# An antibody Fv against a DUF6318 domain-containing protein

The target was a DUF6318 domain-containing protein from Actinomycetota.

Target sequence: MTETPWPTAVVSAPPSPSPTPTVTPEEELLAQTPENARGEDFASATQFSRFFFAMYPDLFASDGDTQLFEYLTGENCGFCENAVASVAETRELDAYSVGGDVTFPDVLARGGLQDDGYWYVADRFQAAATETFGPDGELLDAALAYSGEVRFRLEYLDDHWRVDEIDLEFDDA

Starting heavy (HC) and light (LC) chains, each numbered sequentially: VH: QVQLKQSDAELVKPGASVKISCKASGYIFIFESIHWVKQKPEQGLDWIGYIQLMPGVTKYNEKFKDKVTLTADKSSSTASMHLNSLTSEDSAVYFCKRGGLGSGYWGQGTTLTVSS VL: DILMTQSHKFMSTSVGDRVSITCKASQDVSKSLAWYQQKPGRSPKVLIYSASRRHTGVPDRFTGSGSGTDFTLTISNVQSEDLTDYFCQQISNDTITFGVGTKLELK

The predicted pose of the binder on its target:
């Protein structure tokens, strides 16, 4: 007697548990950065600096988080330290800010890798006005829109960008 | 931490001009404004106006608009208030303060005495 | 402009008492109101912001209340160091006005 022309496979076996990749806290943070900002080249440095600077108003939102911002900064960034301190102060007041969205009107930034081993990015920006509120939606403070040039000194270490220093120059009001 | 340090007391004659300064340290000014407040003895506080240190944008209480000019020097993180055509009514303590409501950061005050 | 009125320039009290200082706004300011303490020769010190929130380090005996136009600073168990000046402040449309102040003095 011939067997059935083909095997009856039991293909309903439960899916094997996939190995869960081990993801470090650092890898989870870096996964939040744009993919086009991760290479060691000037185009990626530009995208990284734009992402980083545009993150600033978001730190002050009601659900804002400084973890990624702090991870991406080096020891010598005075602007970065002041930003974190300002967020902490806003949290002490149980306050939050709305607005401040940053845009970059130029297609290309200026700069590159220099002989000192740092990458420099100079870029024009526009930042929207902000308002700061208490938890019941009451106005606590306001700041006007502004524009200018942001200049980054970056290093590429351990396969990611790190902000060493930021300098700001504002347009005349 | 954040500090606002004001210039020293001034004794001036009527008709002169004076500049009172307020140097900020320990913070970034992008979202921050420096407000100016006048306090005469035994009287309340009068809000003069504010300046945003970095872009230099100002807003004035109308009652001080012809008396006061606010300026900012971004390189030194210093706000300045210039008072012109001084009279005895300008004798007061002048304070700078950071932000609008709820901030605990005030300068120490600058006493201006206008004496004939 | 929004006028802030403190109806009493002076209030007498004793150590251990409870006292309430009032502030009225000429227009609705929601909870955009702060209370300040000022000792002679010193800068103002913020006690209360957002009408009822105690600033860091301010003792529990200071309590703010109110919304809209009527606001109260209450000092329970008055201490000798509390016998000084108190004033309110509002912000609206990025402009500021202050009350004229209330001096709390020993009865």
């Amino acid at each position: 007697m011939t067997e059935t022309p083909w095997p009856t496979a039991v293909v309903s076996a439960p899916p094997s548990p996939s190995p869960t990749p081990t993801v470090t806290p650092e890898e989870e943070l870096l996964a939040q950065t744009p993919e086009n900002a991760r290479g060691e080249d000037f185009a990626s440095a530009t995208q990284f600096s734009r992402f980083f600077f545009a993150m600033y108003p978001d730190l002050f939102a009601s659900d804002g988080d400084t973890q990624l911002f702090e991870y991406l900064t080096g020891e010598n960034c005075g602007f970065c330290e002041n930003a974190v301190a300002s967020v902490a102060e806003t949290r002490e007041l149980d306050a939050y800010s709305v607005g401040g969205d940053v845009t970059f009107p130029d297609v290309l930034a200026r700069g590159g890798l220099q002989d000192d081993g740092y990458w420099y990015v100079a870029d024009r920006f526009q930042a929207a006005a902000t308002e700061t509120f208490g938890p019941d939606g009451e106005l606590l403070d306001a700041a006007l829109a502004y524009s200018g040039e942001v200049r980054f000194r970056l290093e590429y270490l351990d396969d990611h960008w790190r902000v060493d220093e930021i300098d700001l120059e504002f347009d005349d009001a | 931490q954040v500090q606002l340090k004001q210039s020293d007391a001034e004794l001036v004659k009527p008709g002169a001009s004076v500049k009172i300064s307020c140097k900020a340290s320990g913070y970034i000014f992008i979202f921050e404004s420096i407000h100016w407040v006048k306090q005469k003895p035994e009287q309340g506080l009068d809000w003069i106006g504010y300046i945003q240190l970095m872009p230099g944008v100002t807003k004035y209480n109308e009652k001080f608009k012809d008396k006061v000019t606010l300026t900012a020097d971004k390189s030194s993180s210093t706000a300045s208030m210039h008072l012109n055509s001084l009279t005895s009514e300008d004798s007061a303590v002048y304070f700078c303060k950071r932000g609008g409501l709820g901030s605990g950061y005030w300068g120490q005050g600058t006493t201006l005495t206008v004496s004939s | 402009d929004i006028l802030m009125t403190q109806s009493h320039k002076f209030m007498s009290t004793s150590v251990g008492d409870r006292v309430s200082i009032t502030c009225k706004a000429s227009q609705d300011v929601s909870k955009s109101l702060a209370w300040y303490q000022q000792k002679p020769g010193r800068s103002p010190k913020v006690l209360i912001y957002s009408a009822s929130r105690r600033h860091t380090g301010v003792p529990d005996r200071f309590t703010g209340s109110g919304s809209g136009t009527d606001f109260t600073l209450t000092i329970s168990n008055v201490q000798s160091e509390d016998l000084t000046d108190y004033f309110c402040q509002q912000i609206s449309n990025d402009t500021i006005t202050f009350g004229v102040g209330t001096k709390l003095e020993l009865k």

All structures, and the effect of every replacement, were computationally predicted rather than measured.

## The light-chain loops and CDR-H2

The first mutant was HC G56D + LC R53Y. HC Gly56 had grazed target Ala173, while LC Arg53 had packed against target Pro135 and formed a salt bridge with target Asp94. The pair was predicted to make the Fv bind worse, and no reliable pose emerged. Losing the salt bridge or adding a carboxylate near an acidic surface could each explain this.

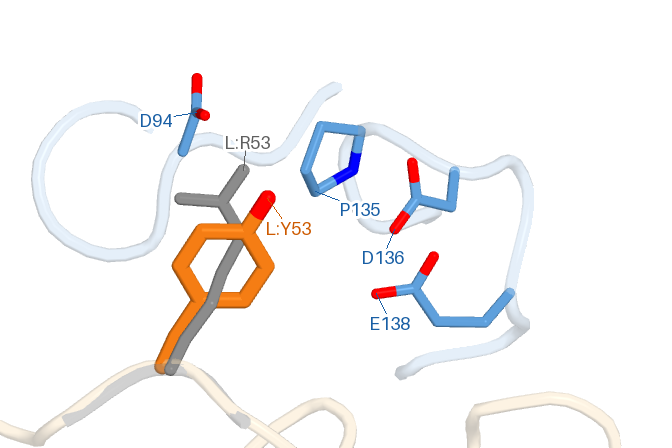
LC R53Y laid onto the parent pose near target Asp94, Pro135, Asp136 and Glu138, with the old side chain gray, the new one orange and the target blue. Dashes in these pictures mark polar contacts in a single prediction; the text follows the consensus of the predictions, so the two can differ.

LC S92T replaced a CDR-L3 serine that had no stable target contact. Once it was introduced, the predicted interaction persisted essentially unaltered. Threonine made no lasting contact either, so its extra methyl group probably mattered little.

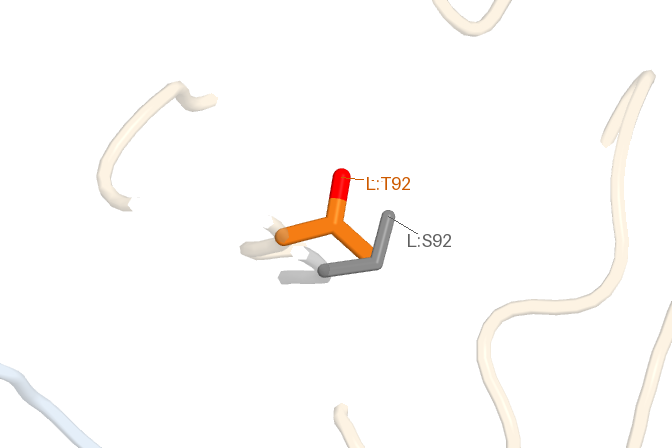
LC S92T, with no target residue close enough to draw.

LC S32T altered a CDR-L1 serine that had hydrogen-bonded to the backbone of target Leu139. This variant was predicted to bind less strongly and could not be placed with confidence. Threonine retains the hydroxyl, but its branch may have crowded this close approach to the backbone.

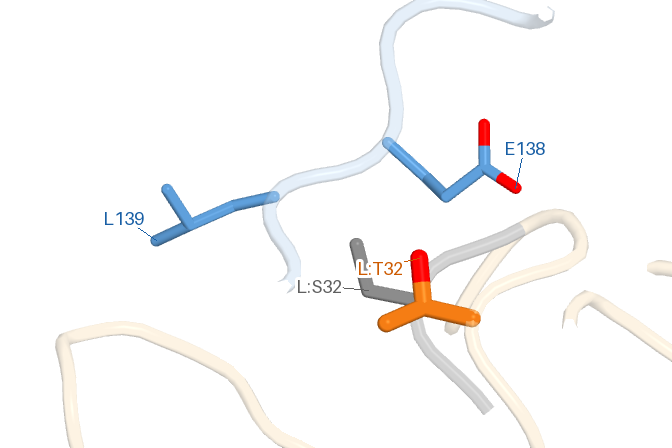
LC S32T beside target Glu138 and Leu139.

LC K31E reversed the charge of a lysine that had lain against target Asp136 and Glu138, forming a salt bridge with the former. With it, the modelled Fv appeared to bind less tightly and lacked a dependable pose. An attraction had probably become a repulsion.

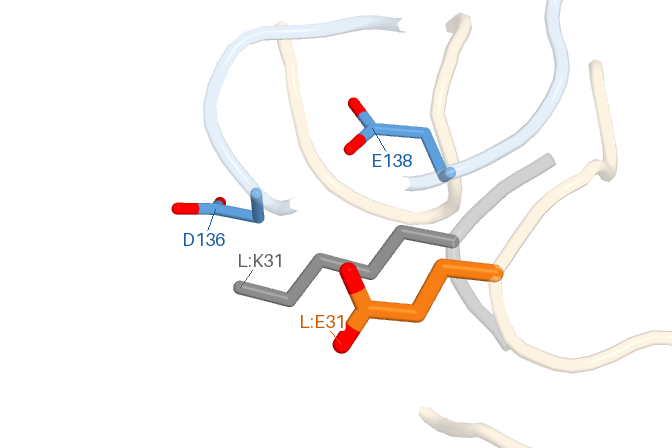
LC K31E beside target Asp136 and Glu138.

HC G56T + LC R53L revisited the glycine near target Ala173 and the arginine paired with target Asp94. Predicted binding dropped, again without a trustworthy pose. Leucine, like tyrosine, could not supply the salt bridge, but both mutants also sacrificed glycine's flexibility, so the cause remained ambiguous.

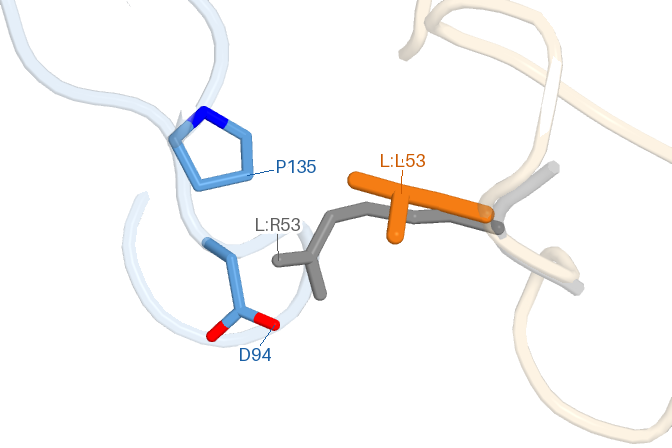
LC R53L beside target Asp94 and Pro135.

## The heavy-chain loops

In HC I30L + M54V, the original isoleucine had packed against target Phe79, Leu168 and Phe170, and the methionine against Phe170. The pair was predicted to make little difference to binding. HC Leu30 exchanged target Leu168 for Tyr56 and Tyr146, and HC Val54 still reached Phe170. This aromatic patch seemed to accept several aliphatic shapes.

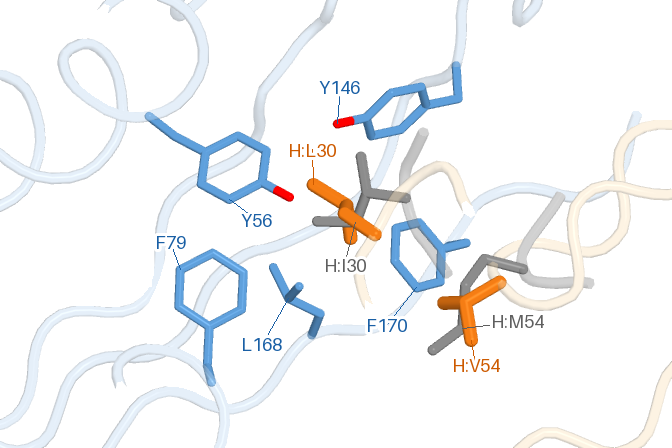
HC I30L + M54V among target Tyr56, Phe79, Tyr146, Leu168 and Phe170.

HC R98Y removed the arginine that had formed a salt bridge with target Glu89. Once it was introduced, the computed interaction remained about as strong. The new tyrosine found no steady partner, but HC Tyr27 gained a hydrogen bond to Glu89, and HC Glu32 no longer sat near that like charge. These shifts may have compensated.

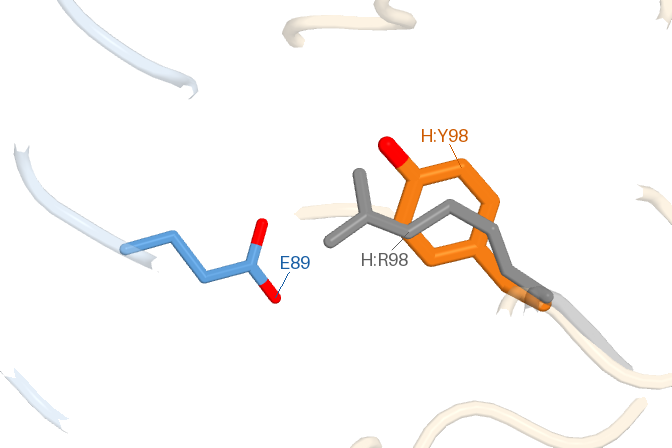
HC R98Y beside target Glu89.

HC F31I replaced a ring that had rested on target Tyr56. The variant was expected to bind about as strongly. Isoleucine packed against target Tyr146 instead, apparently trading one hydrophobic contact for another.

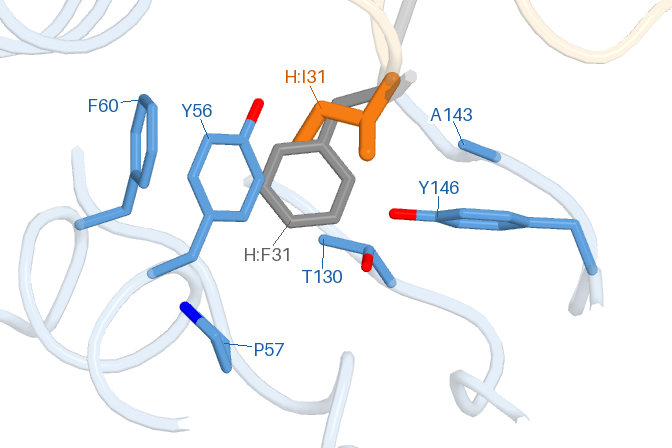
HC F31I near target Tyr56, Phe60, Thr130, Ala143 and Tyr146.

## The CDR3 loops and their neighbours

LC I91V shortened a CDR-L3 side chain that had packed against target Leu140. With it, the Fv appeared to bind less tightly in the prediction, and its placement became uncertain. Valine is only one carbon smaller, which suggested that this contact needed isoleucine's full reach.

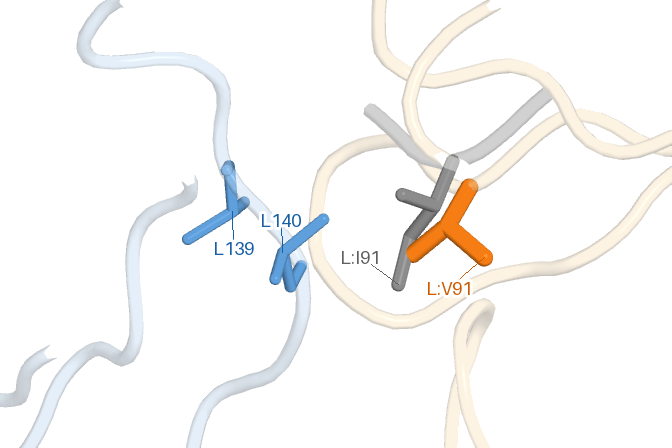
LC I91V beside target Leu139 and Leu140.

HC P55F replaced the CDR-H2 proline lying against target Tyr146. Predicted binding stayed roughly level. Phenylalanine touched both Tyr146 and target Phe170, so extra bulk seemed tolerated without being useful.

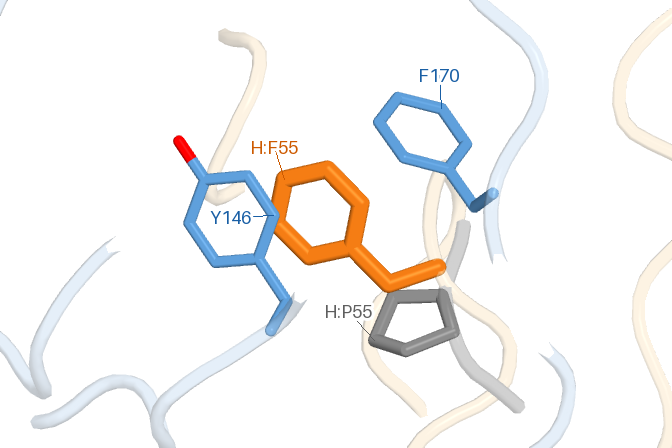
HC P55F beside target Tyr146 and Phe170.

In HC G99S + LC S30T, the old residues had only brushed target Asp141 and Glu138, respectively. The pair was predicted to leave binding much the same. HC Ser99 hydrogen-bonded to Asp141, HC Lys74 gained a salt bridge with target Asp167, and LC Thr30 remained peripheral. However, HC Gln52 and LC Tyr49 lost hydrogen bonds to the target backbone, perhaps cancelling the gains. The starting design was still the parent sequence.

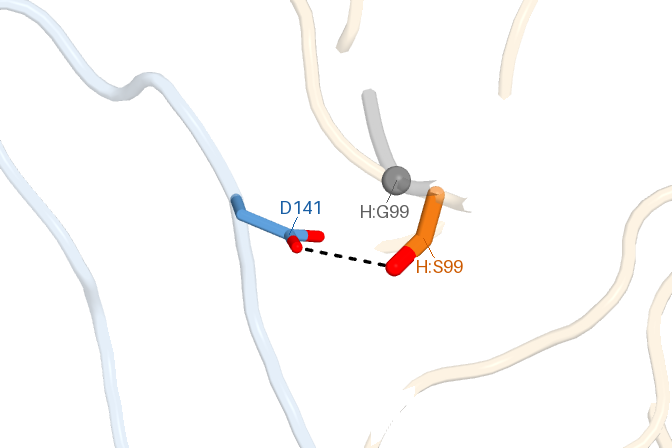
HC G99S beside target Asp141.

HC F29D + LC S92T changed two residues that had lacked stable target contacts. Once they were introduced, the predicted interaction strengthened greatly, and this mutant became the parent sequence. HC Asp29 hydrogen-bonded to target Ser86, HC Tyr27 settled against target Ala85, Ser86 and Glu89, and LC Thr92 merely skimmed target Leu139. Since LC S92T alone had been neutral, the aspartate probably contributed most, perhaps by seating CDR-H1 against the target helix.

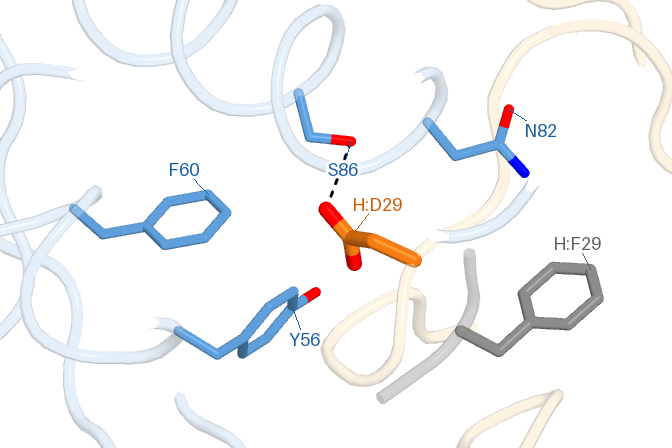
HC F29D near target Tyr56, Phe60, Asn82 and Ser86.

LC Y49Q + I91N put amides in place of a framework tyrosine that had packed against target Leu93 and an isoleucine that now touched target Leu139 and Leu140. The variant was predicted to bind far less strongly, and no convincing pose remained. Polar groups probably suited these leucines poorly, although the two effects could not be separated.

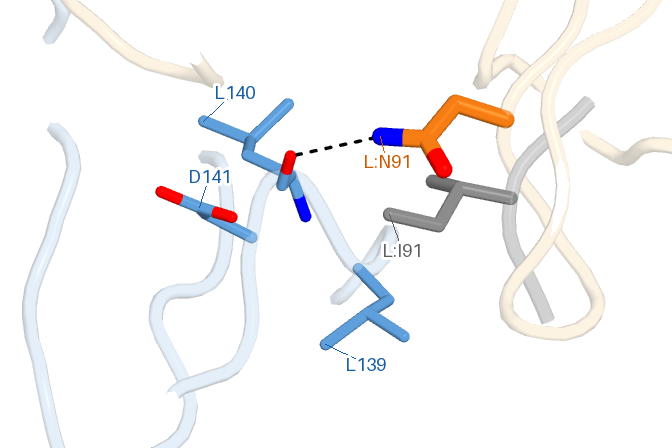
LC I91N near target Leu139, Leu140 and Asp141.

HC Y50R + LC I91V altered a tyrosine resting on target Leu144 and the same isoleucine. With them, the modelled Fv appeared to bind much less tightly. HC Arg50 barely reached target Ala142, and LC Val91 only grazed Leu140, so both hydrophobic contacts had largely gone. The valine's earlier result suggested that it bore some of the cost, while the arginine's share was unknown.

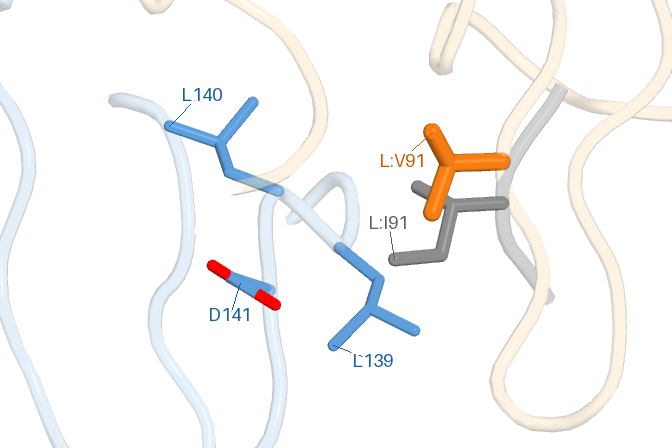
LC I91V near target Leu139, Leu140 and Asp141.

## CDR-H1 and CDR-H2

In HC Y27F + P55A, the tyrosine had lain along target Asn82, Ala85, Ser86 and Glu89, hydrogen-bonding to the last, and the proline had touched target Tyr146 and Phe170. Predicted binding rose, and the pair entered the parent sequence. Both new residues kept the same packing partners, and HC Gln52 picked up packing against target Leu144. The tyrosine's hydrogen bond was apparently dispensable, but the contacts did not clearly explain the gain or assign it to either replacement.

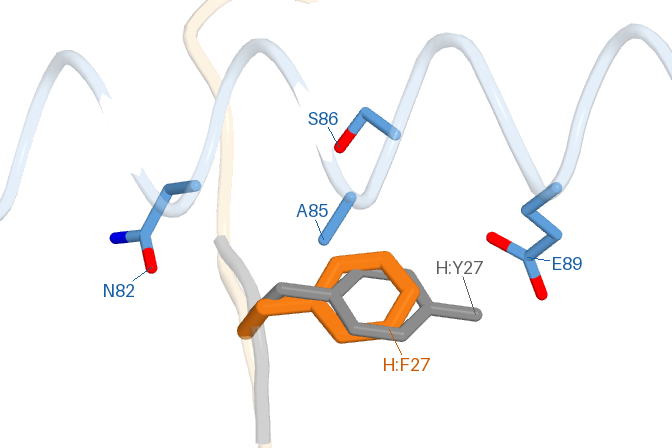
HC Y27F along target Asn82, Ala85, Ser86 and Glu89.

HC F31K replaced a ring that by then touched target Tyr56, Phe60, Thr130 and Ala143. It was predicted to make the Fv bind better and was kept. Lysine packed against Tyr56 and Thr130 and hydrogen-bonded to Tyr56, while HC Asp29 gave up its hydrogen bond to target Ser86 and gained contact with Tyr56. A long chain with a polar tip may have offered what phenylalanine and isoleucine could not, although isoleucine had been tried in an earlier parent.

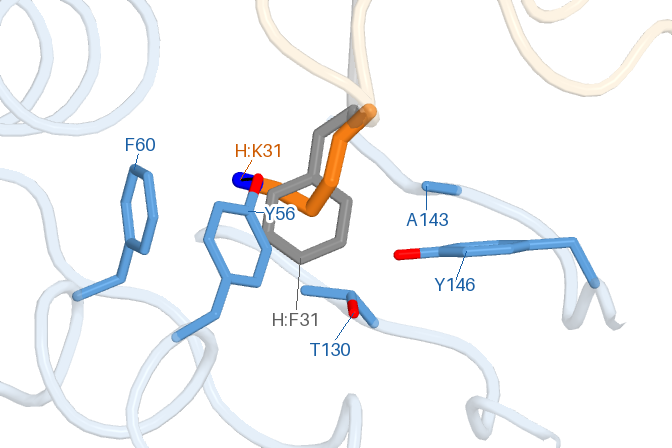
HC F31K near target Tyr56, Phe60, Thr130, Ala143 and Tyr146.

## What the target wants from a binder

The best design carried HC Y27F + F29D + F31K + P55A and LC S92T. It had a confidently modelled interface and was predicted to bind far better than the start.

Final sequence: VH: QVQLKQSDAELVKPGASVKISCKASGFIDIKESIHWVKQKPEQGLDWIGYIQLMAGVTKYNEKFKDKVTLTADKSSSTASMHLNSLTSEDSAVYFCKRGGLGSGYWGQGTTLTVSS VL: DILMTQSHKFMSTSVGDRVSITCKASQDVSKSLAWYQQKPGRSPKVLIYSASRRHTGVPDRFTGSGSGTDFTLTISNVQSEDLTDYFCQQITNDTITFGVGTKLELK

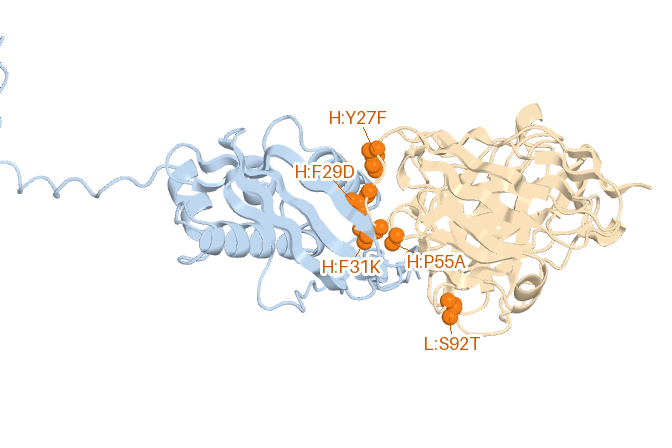
The final complex, with the target pale blue, the binder pale orange and the changed side chains as orange spheres.

In CDR-H1, the predictions favored a ring at HC 27 along the target's Asn82 to Glu89 helix, an aliphatic residue at HC 30 against the aromatic patch, and polar Asp29 and Lys31, both hydrogen-bonded to target Tyr56 in the final model. HC 54, 55 and 98 tolerated the alternatives tried.

On the target's 136 to 141 stretch, they favored a positive charge at LC 31, a small serine at LC 32 and a full-length isoleucine at LC 91, each supported by a single replacement. LC Arg53 against target Asp94, LC Tyr49 against Leu93, HC Tyr50 against Leu144 and HC Gly56 also seemed worth keeping, though they were changed only in pairs.

The predictions argued against placing an acid beside target Asp136 and Glu138, adding a branch at LC 32, or weakening hydrophobic contact with the target's leucines.